Client: Which surface does this 73-residue minibinder cover? Its target is a DUF2630 family protein from Actinomycetota.

Target: MTTQEIHTEIERASERRTELYRLLSEGHNPETAAELSELNARLDELWNEHRALRARMRFGDPEAIVKRARLEERLERAA

Starting binder: QTLAGFFIDFLVEKLRQVEAGEMDKEDFNEQASYALIGMPEAQEARALAVRYVNGEVSAEEFAEESRRIRAGQ

Folding the sequences together gives this model.
Amino acid sequence: MTTQEIHTEIERASERRTELYRLLSEGHNPETAAELSELNARLDELWNEHRALRARMRFGDPEAIVKRARLEERLERAA
Amino acid sequence: QTLAGFFIDFLVEKLRQVEAGEMDKEDFNEQASYALIGMPEAQEARALAVRYVNGEVSAEEFAEESRRIRAGQ
Repeated sequence: MTTQEIHTEIERASERRTELYRLLSEGHNPETAAELSELNARLDELWNEHRALRARMRFGDPEAIVKRARLEERLERAA
Repeated sequence: QTLAGFFIDFLVEKLRQVEAGEMDKEDFNEQASYALIGMPEAQEARALAVRYVNGEVSAEEFAEESRRIRAGQ
């Protein structure tokens, strides 16, 4: 998945989770609690994928590291 | 439990992960931001947690303000 696709899915799932929290604050509902549990598992998967993508950017592709260093050298002014 | 209470519980667990080294601050900030979607009234709780993770609020201040927010302030 692309970063944008991950963010879109996280946004959608997060909106649903907020709705489920709202329903639970109004009263107990085992079906709502079960949906919340499943949704939290889905969100955990999405955040794991997002974290993996960010880790590649941070540690990762030597080409990306070299490209960034060259760009920084071209931006010789600090102000 | 109120909606703010559920949100603070979510944030407290994520803060525990940050302090245990299981999650970095950037990941925390993103997760907290997305958790606000559909719940703009919880902005105060998110702002408090972000300040805490940045070292701007002590643990005692965080606990006190969290109790206030849970009480519906």

Consultant: It covers a helical face where the target's Ile10, Tyr21, Leu24 and Trp47 lie among charged residues, including Arg17, Arg22, Arg51, Arg54 and Arg58. All structures and binding effects here are computed, not measured.

Client: The first step is p.Asp24Tyr/p.Glu30Leu/p.Ala35Tyr. The binder's loop residue Asp24 grazes target Arg54. In helix 2, Glu30 rests on target Trp47 and pairs with Arg54, while Ala35 brushes Arg17 and Thr18.

Consultant: This is predicted to diminish binding greatly. No reliable pose emerges, so contacts cannot explain why.

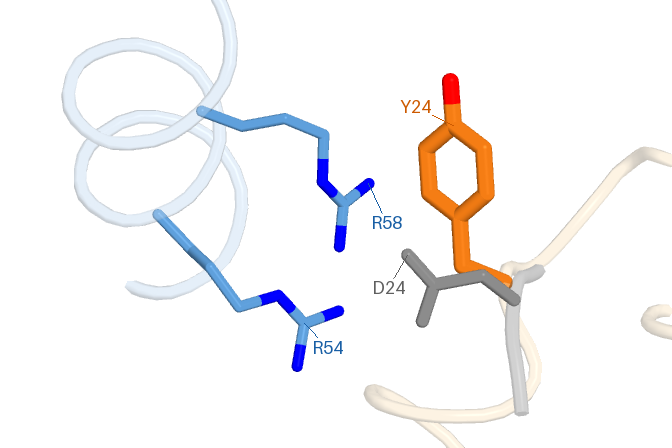
p.Asp24Tyr overlaid on the earlier pose near target Arg54 and Arg58, with the old side chain gray, the new orange and target residues blue. The close-ups each come from a single predicted structure, whose polar contacts are dashed; the description keeps to bonds found in a majority of the models.

Client: What about p.Tyr34Leu? This helix 2 tyrosine lies against target Ile10, Glu11 and Trp47.

Consultant: Predicted binding diminishes, and the pose is uncertain. Leucine may be unable to cover that patch as a broad ring does.

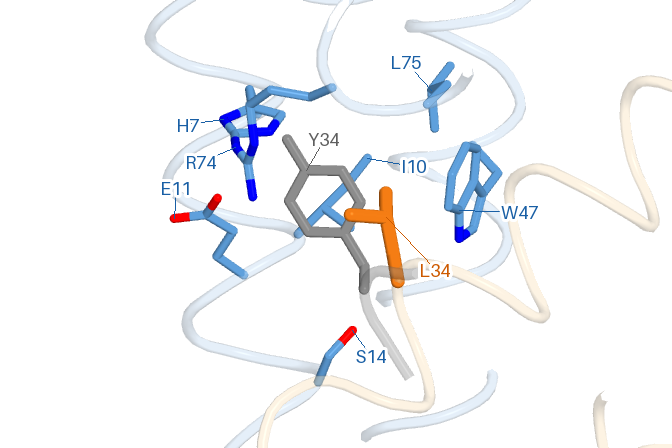
p.Tyr34Leu with target residues including Ile10, Glu11 and Trp47.

Client: And p.Val12Arg/p.Asp27Glu/p.Tyr52Phe? Asp27 in helix 2 forms a salt bridge with target Arg51. Val12 in helix 1 and Tyr52 in helix 3 lack stable target contacts.

Consultant: A large boost is predicted, making this the running best. Glu27 keeps the bridge and reaches target Trp47, and binder Met39 gains target Tyr21. Glutamate's extra length may help, but the other replacements could contribute despite making no lasting contact.

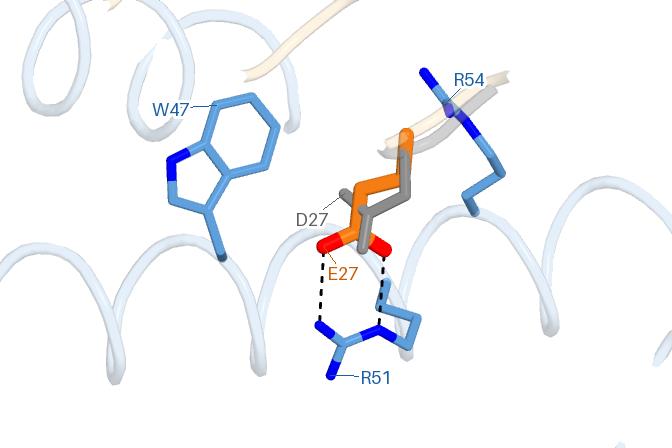
p.Asp27Glu with target Trp47, Arg51 and Arg54.

Client: Next is p.Lys14Gln/p.Glu26Ala/p.Glu41Arg. All form salt bridges to the target: Lys14 in helix 1 with Asp44, Glu26 in helix 2 with Arg54 and Arg58, and loop residue Glu41 with Arg22.

Consultant: Binding is predicted to diminish sharply, with no dependable pose. Lost charge pairing is plausible, and Arg41 might repel target Arg22.

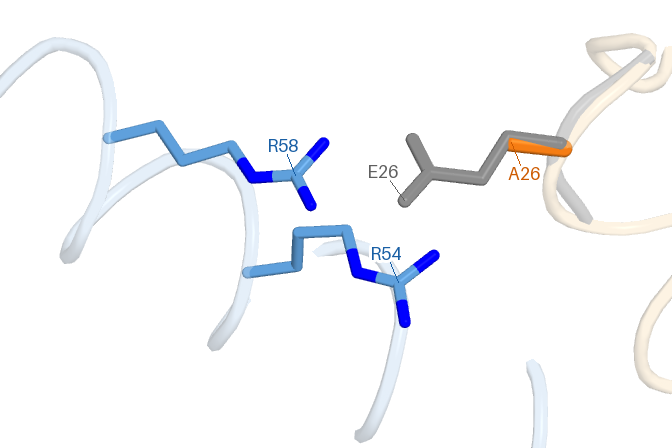
p.Glu26Ala overlaid on the earlier pose, with target Arg54 and Arg58.

Client: What does p.Ala42Leu do? This loop alanine has no steady partner on the target.

Consultant: It is predicted to boost binding and joins the running best. Leucine has no steady partner either, so contacts leave the gain unexplained.

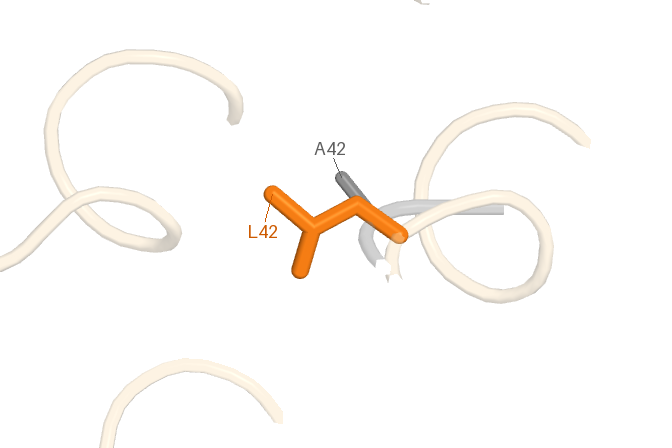
p.Ala42Leu, with no target residue near enough to draw.

Client: Then p.Glu30Trp/p.Ile37Tyr/p.Gly38Thr? Glu30 meets target Trp47 and Arg54. In the loop, Ile37 lies against target Glu11 and Glu15, and the backbones of Ile37 and Gly38 hydrogen-bond to target Thr18 and Arg22, respectively.

Consultant: Together they greatly diminish predicted binding. Trp30 keeps target Trp47 and reaches others including His7 and Phe59, Tyr37 moves to target Val66 and Arg70, and the backbone bonds disappear. The added bulk may force a different fit.

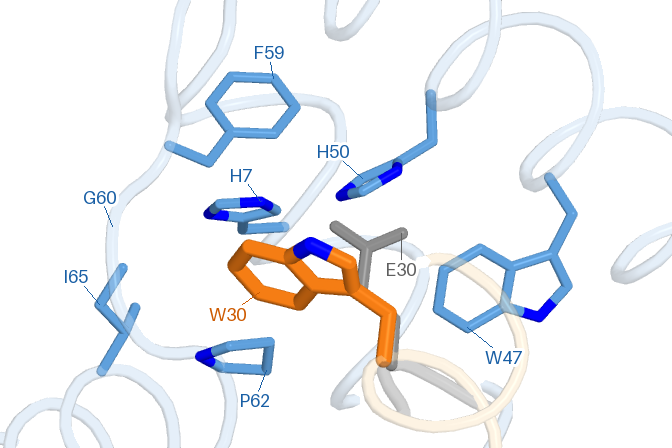
p.Glu30Trp with target residues including His7, Trp47 and Phe59, the old binder overlaid on the new pose.

Client: How about p.Glu30Asp alone, at that same site beside target Trp47 and Arg54?

Consultant: Predicted binding is about unchanged, so the running best stays. Asp30 retains Trp47 but loses the salt bridge, suggesting that bridge is dispensable.

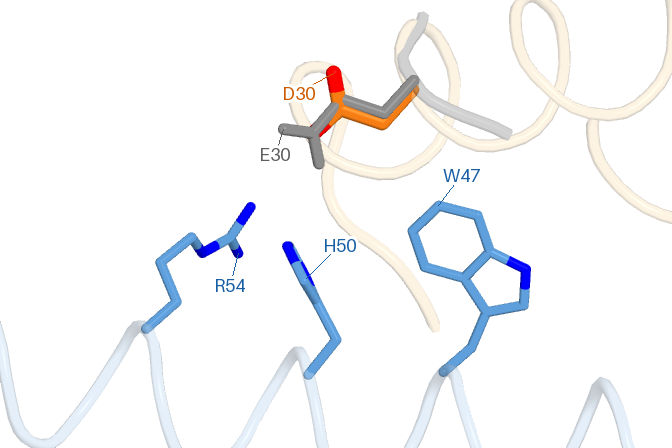
p.Glu30Asp with target Trp47, His50 and Arg54.

Client: And p.Glu26Asp/p.Tyr34Thr/p.Ile37His? Glu26 pairs with target Arg54 and Arg58, while Tyr34 and Ile37 cover the patch around target Glu11.

Consultant: This step is predicted to diminish binding markedly. Asp26 loses its partners, and Thr34 and His37 only skim the surface. Looser packing is a likely cause.

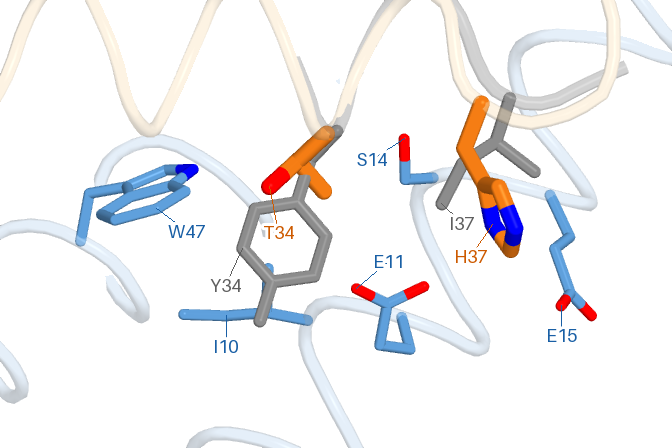
p.Tyr34Thr/p.Ile37His near target Ile10, Glu11, Glu15 and Trp47, the old binder overlaid on the new pose.

Client: What of p.Phe10Leu/p.Glu30Leu/p.Glu41Gln? Phe10 in helix 1 leans on target Arg17, and the glutamates pair with target Arg54 and Arg22.

Consultant: Expected binding diminishes greatly. The leucines keep contact with target Arg17 and Trp47, but those salt bridges vanish. Binder Lys14 also leaves target Asp44 and approaches the like-charged Arg17. Poorer charge matching may be responsible.

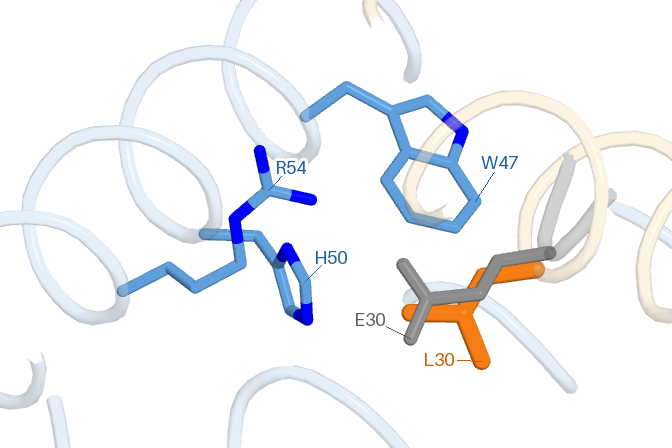
p.Glu30Leu with target Trp47, His50 and Arg54.

Client: Consider p.Ile37Val. The isoleucine touches target Glu11 and Glu15, with its backbone bonded to Thr18.

Consultant: The replacement is predicted to diminish binding. Valine keeps Glu15 and the backbone bond but loses Glu11, so isoleucine's extra carbon probably supplies useful reach.

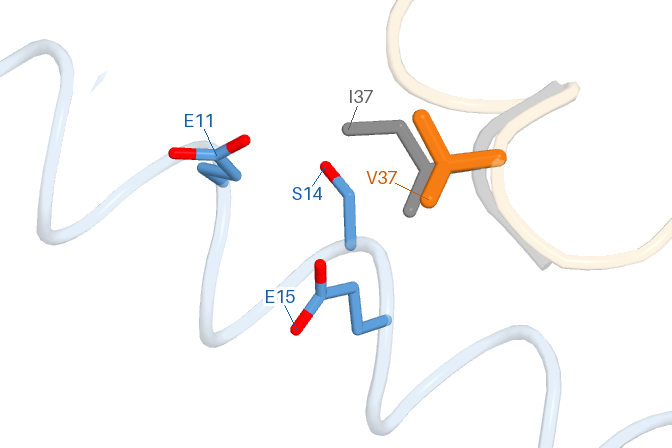
p.Ile37Val with target Glu11, Ser14 and Glu15.

Client: And p.Phe6Tyr/p.Glu27Asp/p.Met39Phe? Phe6 in helix 1 nestles against target Tyr21, Leu24 and Ser25. Glu27 meets target Trp47 and Arg51, and loop residue Met39 covers target Thr18 and Tyr21.

Consultant: The prediction is much diminished binding. Tyr6 and Phe39 keep the same partners, while Asp27 trades target Trp47 for a bridge to Arg54. These contacts do not readily explain so large a loss.

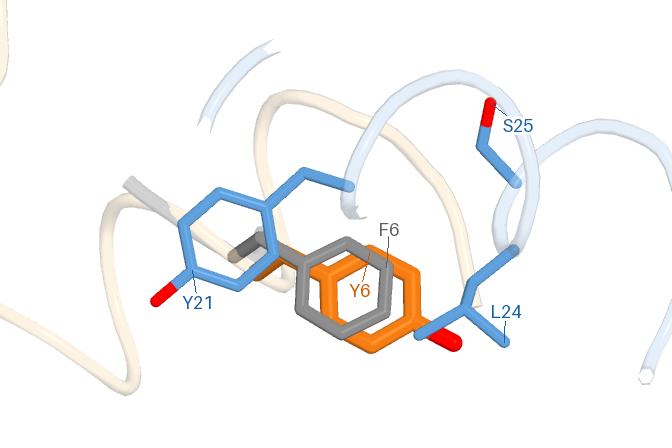
p.Phe6Tyr with target Tyr21, Leu24 and Ser25.

Client: Next comes p.Phe10Glu/p.Ile37His/p.Met39Ile. The old side chains contact the target at Arg17, at Glu11 and Glu15, and at Thr18 and Tyr21, respectively.

Consultant: Modelled binding diminishes steeply. Glu10 gains a salt bridge to target Arg17 and a hydrogen bond to Tyr21, but His37 disengages, Ile39 loses Tyr21, and binder Gly38 loses its backbone bond. New polar contacts apparently cannot offset a loosened loop.

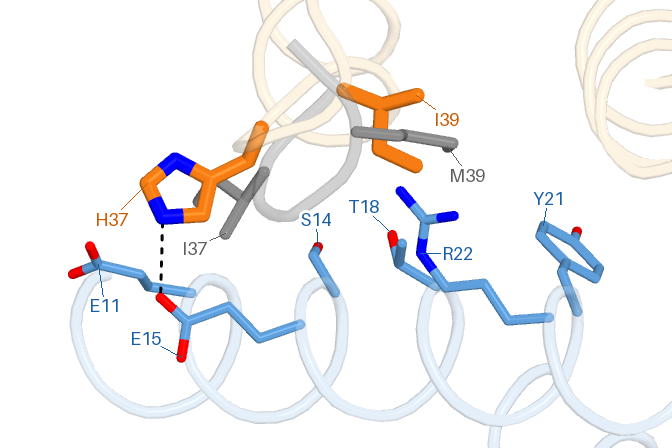
p.Ile37His/p.Met39Ile with target residues including Glu11, Glu15, Thr18 and Tyr21.

Client: What about p.Phe6Asn/p.Phe10Gly/p.Glu26Arg? The rings cover target Arg17, Tyr21, Leu24 and Ser25, and Glu26 pairs with target Arg54 and Arg58.

Consultant: It is predicted to diminish binding heavily. Asn6 retains only Tyr21, Gly10 has no stable contact, and Arg26 sits against Arg54. Lost nonpolar coverage and charge repulsion could both contribute.

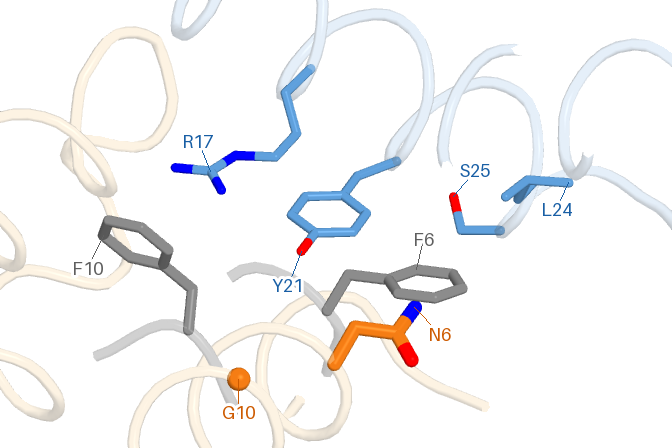
p.Phe6Asn/p.Phe10Gly with target Arg17, Tyr21, Leu24 and Ser25.

Client: And p.Phe10His/p.Tyr34Ser/p.Glu41Asn? On the target, Phe10 meets Arg17, Tyr34 spans Ile10, Glu11 and Trp47, and Glu41 pairs with Arg22.

Consultant: Predicted binding is greatly diminished. His10 hydrogen-bonds to target Arg17 and Tyr21, but Ser34 makes only glancing contact, and binder Asn41 and Gly38 let go of Arg22. Losing the ring at 34 probably contributes, as the earlier leucine replacement suggests.

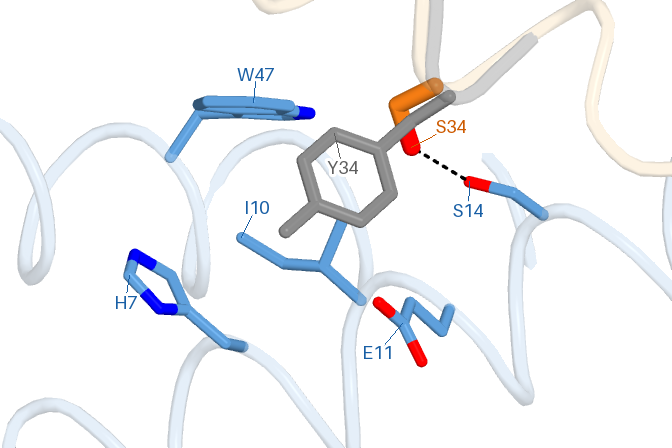
p.Tyr34Ser with target residues including Ile10, Ser14 and Trp47.

Client: What happens with p.Glu26Ser, at the glutamate bridging target Arg54 and Arg58?

Consultant: Computed binding holds roughly level, and the running best stands. Serine makes no lasting contact, so these bridges seem to add little, perhaps because water competes for the charges.

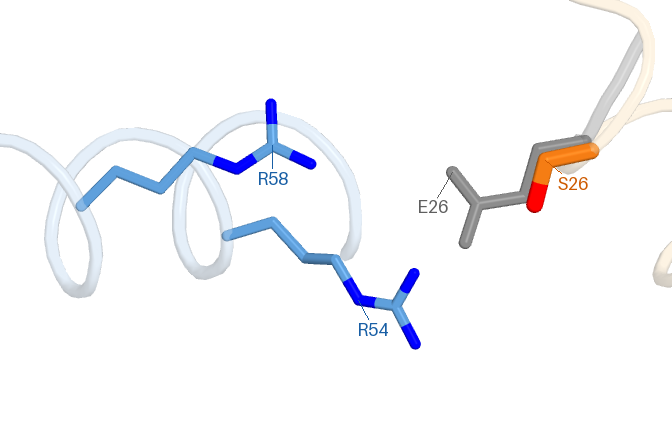
p.Glu26Ser with target Arg54 and Arg58.

Client: Then p.Gln1Arg/p.Phe6Tyr/p.Glu41Lys? Gln1, at the binder's tip, brushes target Leu24 and Ser25. Phe6 contacts those and Tyr21, and Glu41 pairs with target Arg22.

Consultant: This step is predicted to diminish binding severely. Arg1 and Tyr6 keep the same neighbours, while Lys41 loses Arg22. Charge reversal is a plausible cause, though the added hydroxyl at 6 may also cost something.

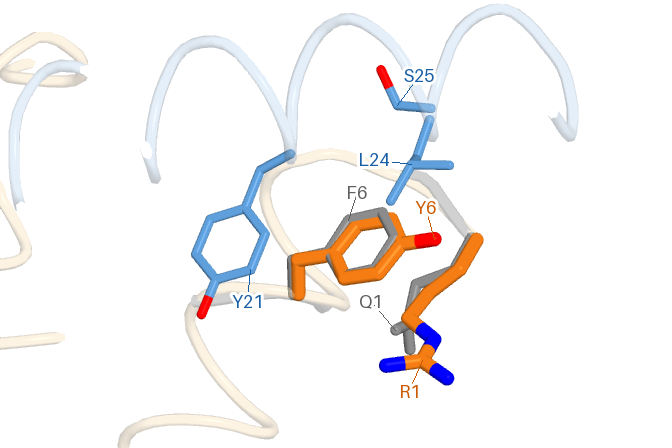
p.Gln1Arg/p.Phe6Tyr with target Tyr21, Leu24 and Ser25.

Client: And p.Glu30Gln, where glutamate contacts target Trp47 and Arg54?

Consultant: Little change in binding is predicted, and it is not adopted. Gln30 stays on Trp47 without the salt bridge, while binder Asp24 pairs with Arg54, possibly compensating.

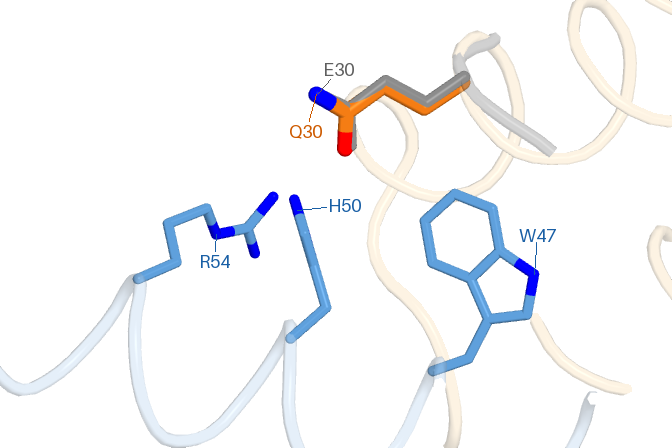
p.Glu30Gln with target Trp47, His50 and Arg54.

Client: Which design comes out best overall?

Consultant: The one carrying p.Val12Arg/p.Asp27Glu/p.Ala42Leu/p.Tyr52Phe. It is predicted to bind far better than the start, with a confidently modelled interface.

Its sequence: QTLAGFFIDFLREKLRQVEAGEMDKEEFNEQASYALIGMPELQEARALAVRFVNGEVSAEEFAEESRRIRAGQ

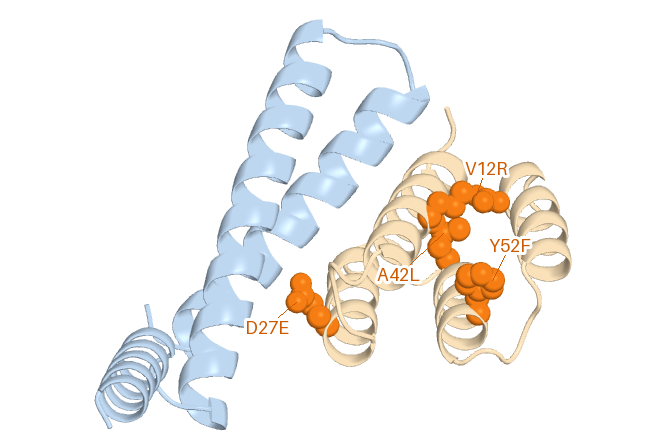
The whole complex, with the target pale blue, the binder pale orange and side chains changed from the start as orange spheres.

Client: So what does this target want from a binder?

Consultant: The predictions favor a broad ring at binder position 34, against target Ile10, Glu11 and Trp47, and isoleucine at 37, reaching target Glu11 and Glu15. Single replacements support both, along with leucine at 42.

Evidence from combined replacements is less direct. It favors binder Phe6, Phe10 and Met39 as nonpolar cover from target Arg17 to Ser25, and Gly38 in a loop whose backbone bonds to the target. It also favors binder Lys14, Glu27 and Glu41 facing target Asp44, Arg51 and Arg22, respectively. The salt bridges from binder position 26 or 30 appear individually expendable.

The predictions argue against shrinking the side chains at 34 and 37, adding bulk at 30, 37 and 38 together, or placing positive charges opposite the target's arginines.